# Fitting a helical minibinder to a putative pre-16S rRNA nuclease

The surface covered here, on a putative pre-16S rRNA nuclease from Bacillota, centres on a loop that displays a leucine and a tryptophan between two strands. Beside it, helices present a stretch of hydrophobic side chains bordered by charged ones. The binder is a helical miniprotein of 85 residues.

Target sequence: MRLLGLDIGDKRIGIAVSDALGWTAQGIESYTRSNNDEDIKHIHNLIDKYNVEKLVVGLPKNMDGSLGPQSEKIKTFCQRLCHHKDIEIIYWDERLSTMSAEKMLISGDMPREKRKKVIDKVAAVIILQNYLDMINNKKQ

Starting binder: PTLTDSEISELIRLVGRVNRAVVDGSPEEPEAQADMIAKFRELGINQEDTREAFKSYAFLYAAEIPPAEIEKLMAANLRELAARN

Here is the predicted structure of the unmutated complex.
């Protein structure tokens, strides 16, 4: 069983895939969005390529823990994703993963525009990795 | 255990091989993973620390850190991991 991690934004989707043992999340792409139909087609192609059975999708929350308009857009997109695919969707709180990514990149010399692209792919890695860590910690 | 430079280089190569196989969707991934796991075990590094080394490499690769810098950072990481085993 293989998992795909998604950080769904307005302009880009960060994408990560798990290794076969579920140990690590591997960043594969920062996909630039076009329209919902093409975006869904792209994600379906990745699901087929990696034989993915589960999606882990970052879900931003407001400071009070409630779901905002961005989270509703993400859920609507994901409902369309799974309409014609036999795939499970896990929504995952991404608040902690973004803070960790920023701390690691603060000391870098990377231009701001490039940092934004790296952060998107790294955010998808962190989202998926946090889920994998939760699963692996239950085995301990 | 204390790792030699040669042992560290081999561990980095094996971790990178698995990383590439995963990213590429390669059918060689199971063999690459088995080789990596066996080598870490041979060198006295437990499974949890093996997983931690693999996670560190995957993060650096996703962050697009240059390969030469990944090698330096991973060597320091692996020496630290080995020292606590």
């Amino acid at each position: 069983m293989r998992l795909l991690g998604l950080d769904i934004g307005d302009k880009r989707i960060g994408i990560a895939v798990s290794d076969a043992l579920g140990w690590t999340a591997q960043g594969i792409e920062s996909y630039t969005r076009s329209n919902n139909d093409e975006d869904i087609k792209h994600i379906h192609n990745l699901i087929d390529k990696y034989n993915v059975e589960k999606l882990v999708v970052g879900l931003p929350k407001n400071m009070d823990g409630s779901l905002g308009p961005q989270s509703e857009k993400i859920k609507t997109f994901c409902q369309r994703l799974c309409h014609h695919k036999d795939i499970e969707i896990i929504y995952w709180d991404e608040r902690l993963s973004t803070m960790s990514a920023e701390k690691m990149l603060i000391s870098g010399d990377m231009p701001r525009e490039k940092r934004k692209k790296v952060i998107d792919k790294v955010a998808a890695v962190i989202i998926l990795q946090n889920y994998l860590d939760m699963i692996n910690n239950k085995k301990q | 255990p204390t790792l030699t430079d040669s042992e560290i280089s081999e561990l980095i190569r094996l971790v990178g091989r698995v990383n590439r196989a995963v990213v590429d969707g390669s059918p060689e991934e199971p063999e690459a993973q088995a080789d990596m796991i066996a080598k870490f075990r041979e060198l006295g590094i437990n499974q949890e620390d093996t997983r931690e080394a693999f996670k560190s490499y995957a993060f650096l690769y996703a962050a697009e850190i240059p390969p030469a810098e990944i090698e330096k950072l991973m060597a320091a990481n692996l020496r630290e991991l080995a020292a606590r085993n």

The binder's first helix lies against target Gln26, Ile28 and Tyr50, and its second meets the target loop from Asp19 to Trp23. Its third runs from that loop across the target's helices, reaching Met104, Lys121, Val122 and Asp133.

All structures and binding outcomes described here come from computation, not from measurement. Each design is made from, and compared with, the best one so far, called the template.

## 1. Glu29 to Ile and Ile37 to Met

In helix 2, binder Glu29 forms a salt bridge with target Arg2 and a hydrogen bond to the Ala20 backbone, close to the like charge of Asp19. Binder Ile37 rests on target Trp23.

Predicted affinity decreases sharply, and both replacements are dropped. Ile29 only grazes Arg2 and Ala20, while Met37 touches target Leu21 as well as Trp23. Hydrogen bonds to target Gln26 and Lys121 vanish elsewhere, suggesting a wider disturbance that cannot be assigned to either replacement.

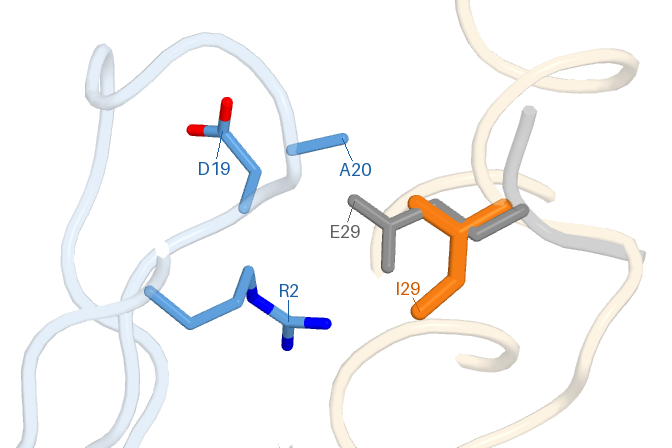
Binder Glu29 to Ile beside target Arg2, Asp19 and Ala20, with the old side chain gray, the new one orange and target residues blue. The close-ups each come from a single predicted structure, whose polar contacts are dashed; the text counts only contacts that most of the models share.

## 2. Asn19 to Thr

Binder Asn19, in helix 1, hydrogen bonds to target Gln26.

Predicted affinity is higher, and this design becomes the template. Thr19 keeps the bond and also nestles against Gln26, probably helped by carrying a methyl beside its hydroxyl. Elsewhere, binder Phe54 trades target Gln26 for Trp23, and binder Phe59 trades Met104 for Ala101 and Leu105.

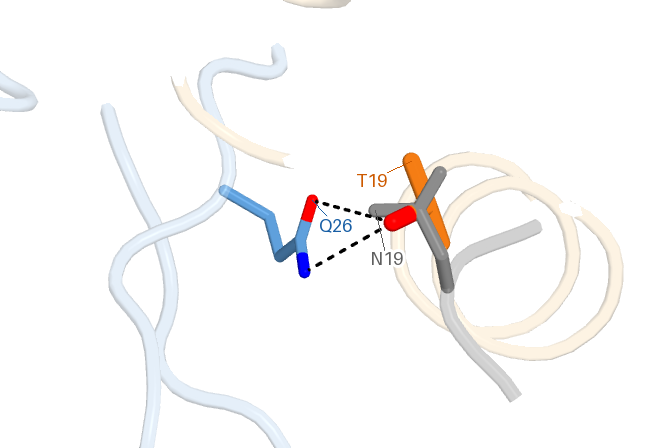
Binder Asn19 to Thr, with target Gln26.

## 3. Gln33 to His

From helix 2, binder Gln33 hydrogen bonds to target Asp19 and leans on Leu21.

Computed binding is essentially unchanged, so the template stays. His33 preserves both interactions and lies more snugly against Asp19. The imidazole appears to substitute for the amide without adding much.

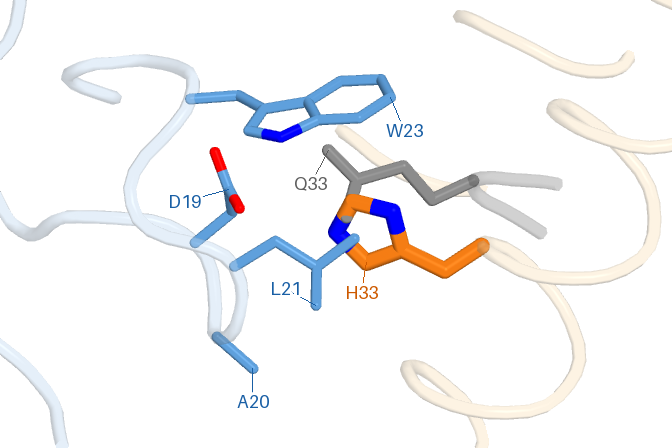
Binder Gln33 to His among target Asp19, Leu21 and Trp23.

## 4. Ala58 to Tyr and Leu60 to Val

In helix 3, binder Ala58 makes faint contact with target Thr24, Ala25 and Gln26, and binder Leu60 sits against target Met104.

By the model, this design is much less likely to bind, and it is discarded. Tyr58 reaches target Gln26 and Val125, Val60 nearly loses Met104, and binder Thr19 loses its hydrogen bond. The ring may crowd Gln26, the shorter valine may give up useful packing, or both.

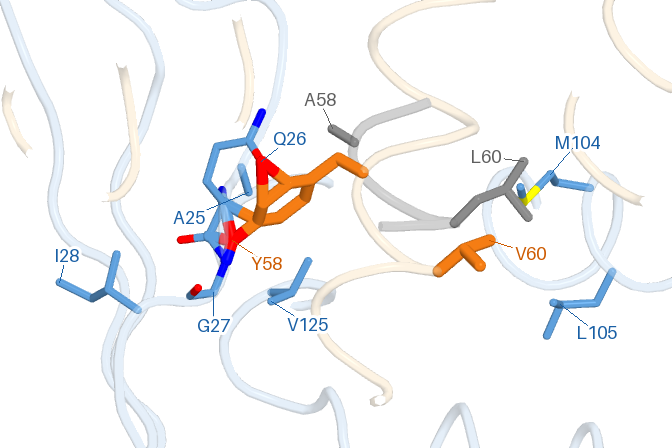
Binder Ala58 to Tyr and Leu60 to Val, with target Gln26, Met104 and Val125.

## 5. Glu29 to Tyr and Phe59 to Tyr

Binder Glu29 pairs with target Arg2. Binder Phe59, in helix 3, occupies a hydrophobic patch formed by target Ala101, Leu105, Val122 and Ile126.

Computed binding goes down steeply, and neither replacement is kept. The binder cannot be placed reliably, so there are no new contacts to interpret. A hydroxyl could be costly in that nonpolar patch, but this is conjecture.

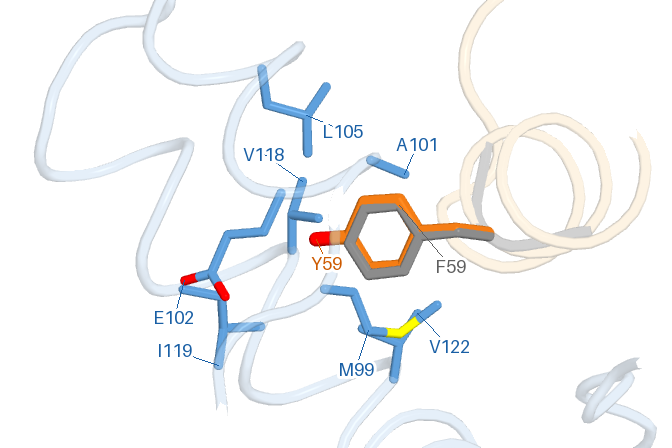
Binder Phe59 to Tyr, laid onto the earlier design's pose, near target Ala101, Leu105 and Val122.

## 6. Asp24 to Ser and Gln33 to Tyr

Binder Asp24, in helix 1, brushes target Lys49 and Tyr50, while binder Gln33 engages target Asp19 and Leu21.

Predicted affinity is lower, and the template stands. Ser24 remains marginal, and Tyr33 keeps the hydrogen bond while spreading over target Asp19, Leu21 and Trp23. These contacts do not explain the loss.

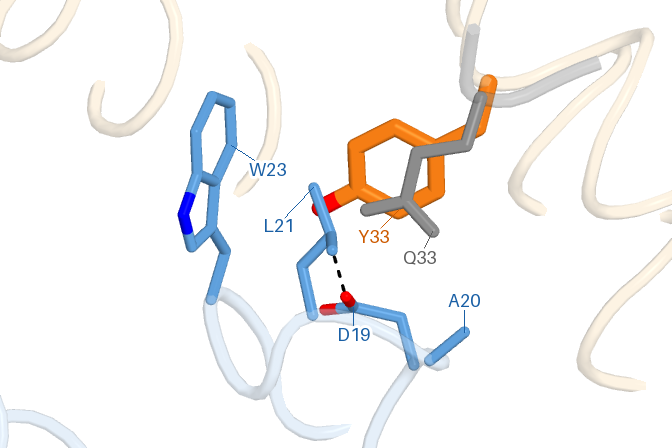
Binder Gln33 to Tyr beside target Asp19, Leu21 and Trp23.

## 7. Lys55 to Gln

Binder Lys55 extends from helix 3 along target Thr24 and Gln129 to form a salt bridge with Asp133.

The result is a large decrease in predicted affinity, so lysine stays. Gln55 covers the same residues but offers Asp133 only a neutral hydrogen bond, and binder Thr19 loses its bond to target Gln26. The positive charge seems to matter here.

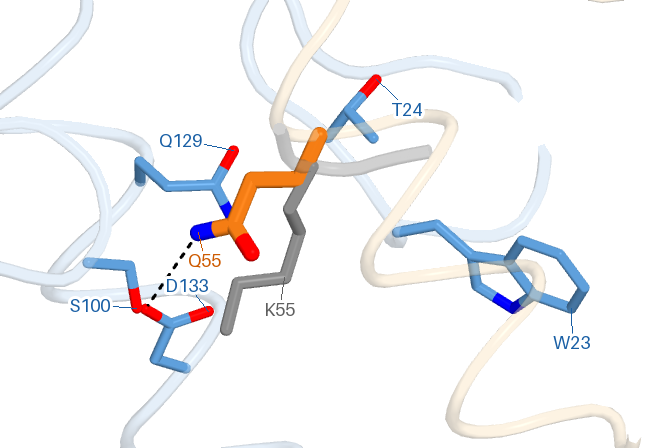
Binder Lys55 to Gln, with target Thr24, Gln129 and Asp133.

## 8. Lys55 to Val

The same lysine, with its contacts to target Thr24, Gln129 and Asp133, is exchanged for a short, branched hydrocarbon.

Predicted affinity is far lower, and the replacement is rejected. Val55 still meets Thr24 and Gln129 but cannot pair with Asp133, and extra contacts from binder Arg51 do not compensate. Glutamine and valine both preserve packing while removing charge, which points to the salt bridge as the important feature.

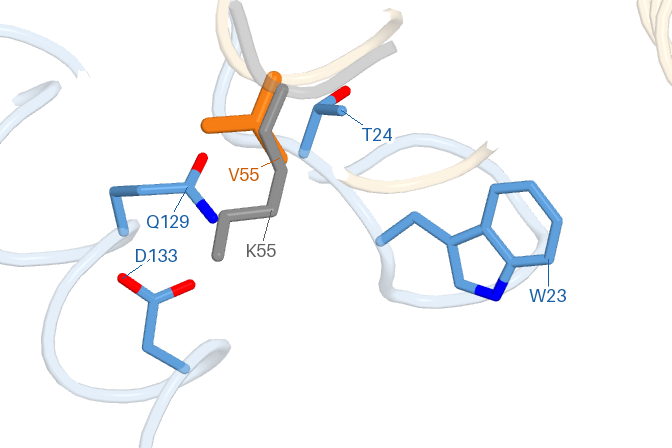
Binder Lys55 to Val near target Thr24, Gln129 and Asp133.

## 9. Thr4 to Ser and Gln33 to Met

Binder Thr4 lies in a loop without lasting contact with the target. Binder Gln33 bonds to target Asp19 and touches Leu21.

The model finds this design about as likely to bind as the template, which is retained. Ser4 stays out of the interface, and Met33 lies against Asp19 and Leu21 without a hydrogen bond. That bond therefore looks dispensable.

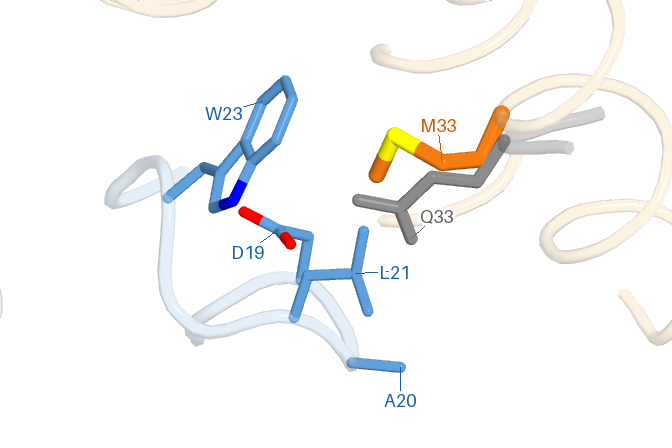
Binder Gln33 to Met beside target Asp19 and Leu21.

## 10. Ala62 to Met

Binder Ala62, late in helix 3, is just within reach of target Gly27, Val122 and Val125.

Computed binding goes down markedly, and alanine is kept. Met62 presses against all three and against target Lys121, but binder Thr19 loses both its packing and its hydrogen bond with target Gln26. The longer side chain plausibly acts as a wedge, gaining local contact at the expense of helix 1.

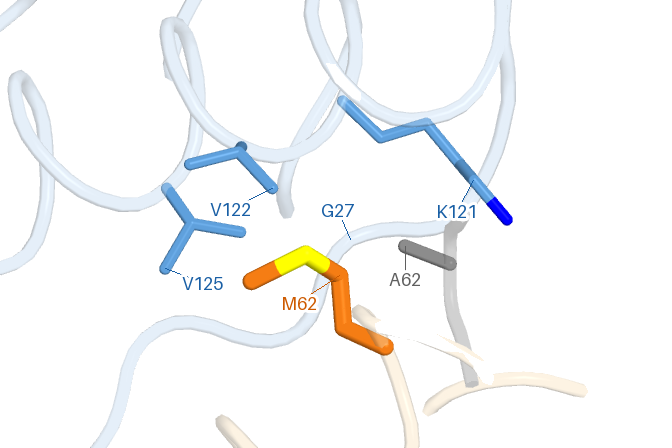
Binder Ala62 to Met among target Gly27, Lys121, Val122 and Val125.

## 11. Glu29 to Arg

This replacement reverses the charge of binder Glu29, which pairs with target Arg2, bonds to the Ala20 backbone and sits near Asp19.

Predicted affinity holds about level, and the template keeps glutamate. Arg29 finds no stable partner, and the hydrogen bond from binder Thr19 is lost as well. Glu29 apparently contributes little overall, perhaps because repulsion from Asp19 offsets its attraction to Arg2.

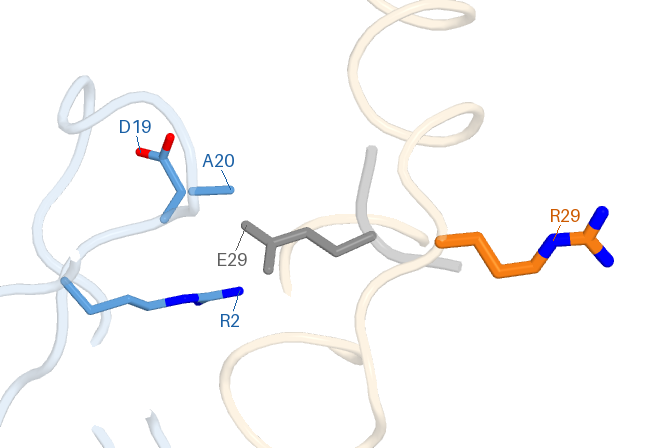
Binder Glu29 to Arg, with target Arg2, Asp19 and Ala20.

## 12. Arg51 to Phe and Ala63 to Ile

In helix 3, binder Arg51 lies against target Trp23 and forms a salt bridge with Asp133. Binder Ala63 skims target Val118, Lys121 and Val122.

This design is far less likely to bind, by the model, and is set aside. No dependable arrangement of the complex emerges. Lost charge at position 51 and added bulk at 63 are both possible causes.

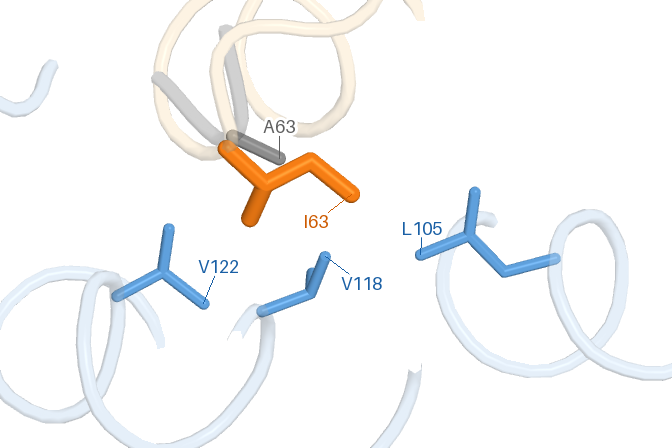
Binder Ala63 to Ile, laid onto the earlier design's pose, near target Leu105, Val118 and Val122.

## 13. Val23 to Met

Binder Val23, in helix 1, contacts target Ile28 and makes a backbone hydrogen bond to Tyr50.

There is no appreciable change in predicted affinity, so valine remains. Met23 keeps both interactions and adds target Gly27. The site seems to accept either hydrophobic shape, and a backbone bond needs no particular side chain.

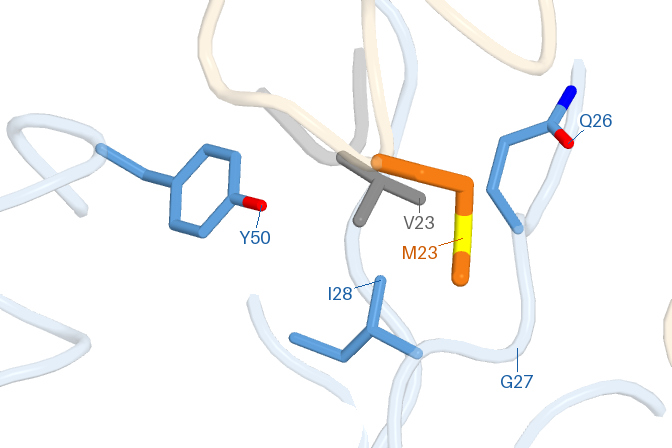
Binder Val23 to Met beside target Gly27, Ile28 and Tyr50.

## 14. Phe59 to His and Ala63 to Val

Binder Phe59 sits among target Ala101, Leu105, Val122 and Ile126. One turn along, binder Ala63 lightly contacts target Val118, Lys121 and Val122.

Predicted affinity decreases, and the pair is not carried forward. His59 leaves the patch and only grazes target Val125 and Gln129, while Val63 meets target Met104. A polar ring probably suits this surface poorly, although valine may share responsibility.

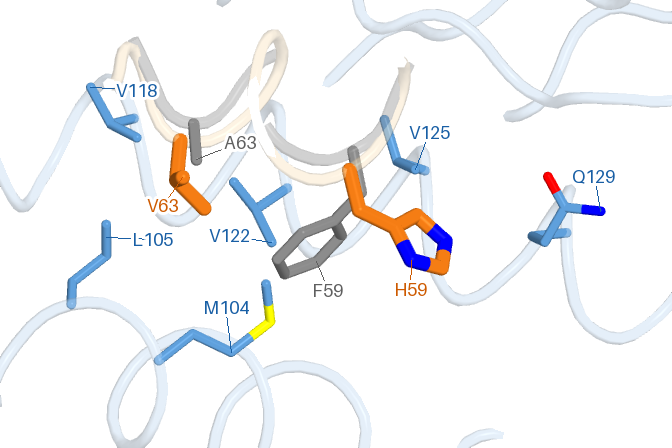
Binder Phe59 to His and Ala63 to Val, with the old binder laid onto the new pose, near target Met104, Val125 and Gln129.

## 15. Arg51 to Ile

Binder Arg51, which spans target Trp23 and Asp133, is now replaced on its own.

Computed binding goes down by a wide margin, leaving the template in place. The binder shifts, Ile51 meets target Ile126 instead, and binder Thr50 and Phe54 also come away from Trp23. A short, branched, uncharged residue seems unable to hold helix 3 in position.

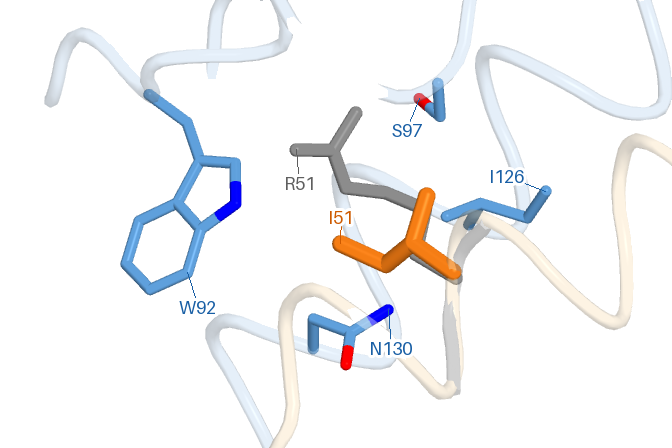
Binder Arg51 to Ile, with the old binder laid onto the new pose, near target Trp92, Ser97, Ile126 and Asn130.

## 16. Phe59 to Tyr and Ala62 to Lys

Binder Phe59 fills the patch around target Leu105 and Val122, and binder Ala62 has only glancing contact with target Gly27, Val122 and Val125.

Predicted affinity is much lower, and both replacements are discarded. Tyr59 loses Leu105 but adds target Met99 and Val118, while Lys62 bears on the residues that alanine merely approached. Bulk at position 62 is a reasonable suspect, given the methionine result, but the tyrosine hydroxyl may also be unfavorable.

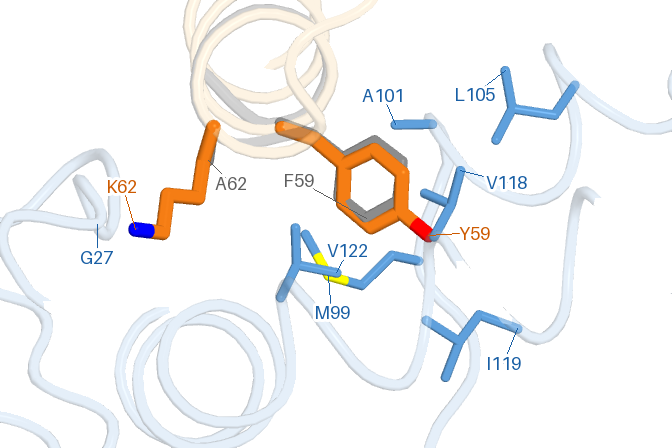
Binder Phe59 to Tyr and Ala62 to Lys, with target Gly27, Met99, Ala101, Val118 and Val122.

## 17. Val22 to Thr and Phe59 to Leu

Binder Val22, in helix 1, rests on target Asp19 and Gln26 and makes a backbone hydrogen bond to Tyr50. Binder Phe59 contacts target Ala101, Leu105, Val122 and Ile126.

Computed binding goes up, making this the new template. Thr22 keeps the packing without the Tyr50 bond, and Leu59 settles on target Met104. Binder Ala62 regains a backbone hydrogen bond to target Lys121, and binder Glu64 again touches target Val118. Threonine may suit its polar neighbors, and the smaller leucine may let the end of helix 3 seat better, but neither effect is isolated.

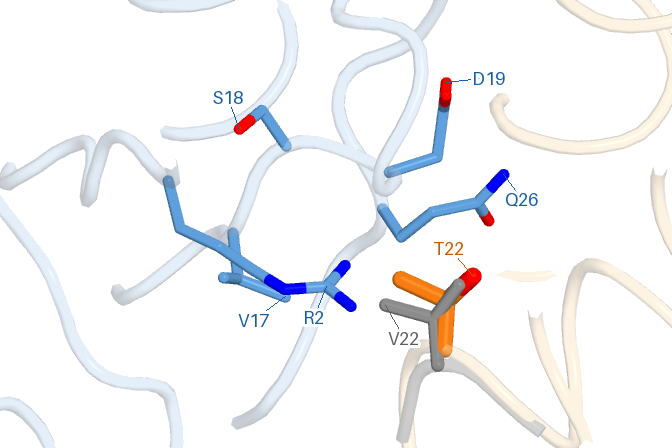
Binder Val22 to Thr beside target Asp19 and Gln26.

## 18. Met36 to Leu

Binder Met36, in helix 2, only brushes target Trp23.

Predicted affinity is about the same, and methionine is retained. Leu36 makes no persistent contact with the target, consistent with a peripheral position that has little to lose.

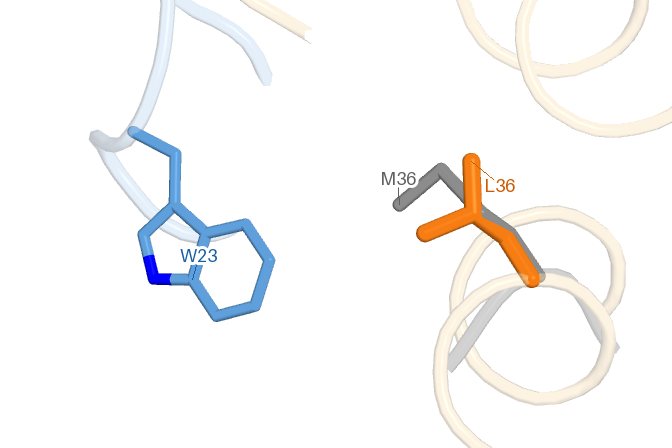
Binder Met36 to Leu, with target Trp23.

## 19. Arg51 to Lys

Binder Arg51 lies along target Trp23 and pairs with Asp133.

Computed binding hardly moves, so the template keeps arginine. Lys51 maintains the Trp23 contact without the salt bridge. Set beside the isoleucine result, this suggests that a long, positive side chain reaching Trp23 matters more than the bridge itself.

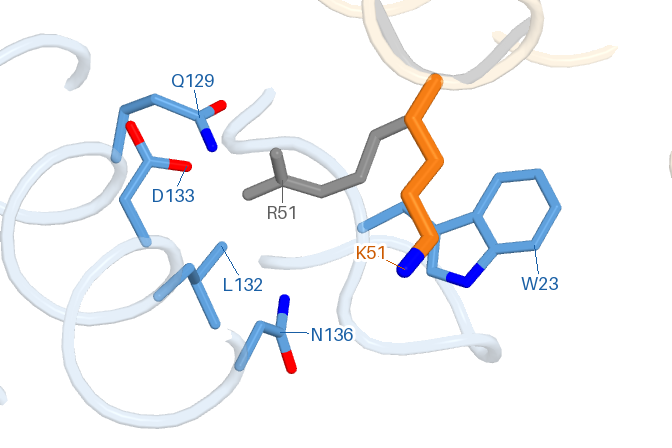
Binder Arg51 to Lys near target Trp23 and Asp133.

## The resulting binder and what the target favors

The best design is number 17, carrying Asn19 to Thr, Val22 to Thr and Phe59 to Leu. Its predicted affinity is far higher than that of the starting binder, and its interface is modelled with confidence.

Final binder: PTLTDSEISELIRLVGRVTRATVDGSPEEPEAQADMIAKFRELGINQEDTREAFKSYALLYAAEIPPAEIEKLMAANLRELAARN

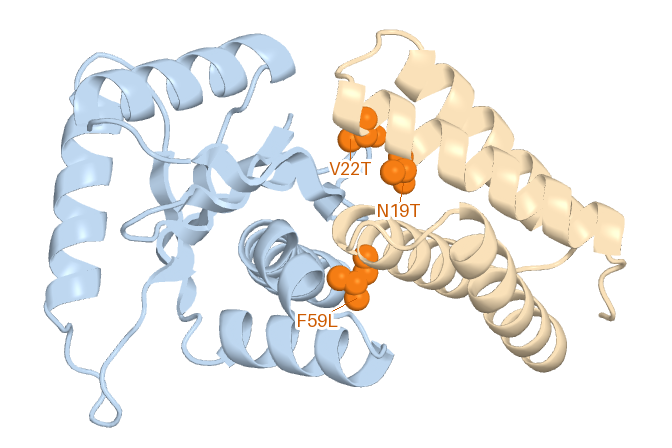
The final complex, with the target pale blue, the binder pale orange and side chains that differ from the start as orange spheres.

The predictions favor a binder anchored through helix 3. They call for lysine at position 55, paired with target Asp133, and arginine or lysine at 51, lying against target Trp23. Binder Ile37, Gln47 and Phe54 also surround that tryptophan, though none is tested alone.

Opposite target Gln26, threonine is favored at binder position 19, where it combines packing with a hydrogen bond. Threonine at 22 and leucine at 59 are favored as a pair. Elsewhere the binder has some latitude, tolerating methionine at 23, arginine at 29, histidine or methionine at 33 and leucine at 36.

The predictions argue against neutral replacements at binder positions 51 and 55, and against long side chains in place of Ala62. Polar rings at 59 and added bulk at 58 or 63 are also suspect, although they appear only in combinations. Where helix 3 passes close to the target, the favored pattern is small side chains around a modest hydrophobic one, even when larger residues would touch more of the surface.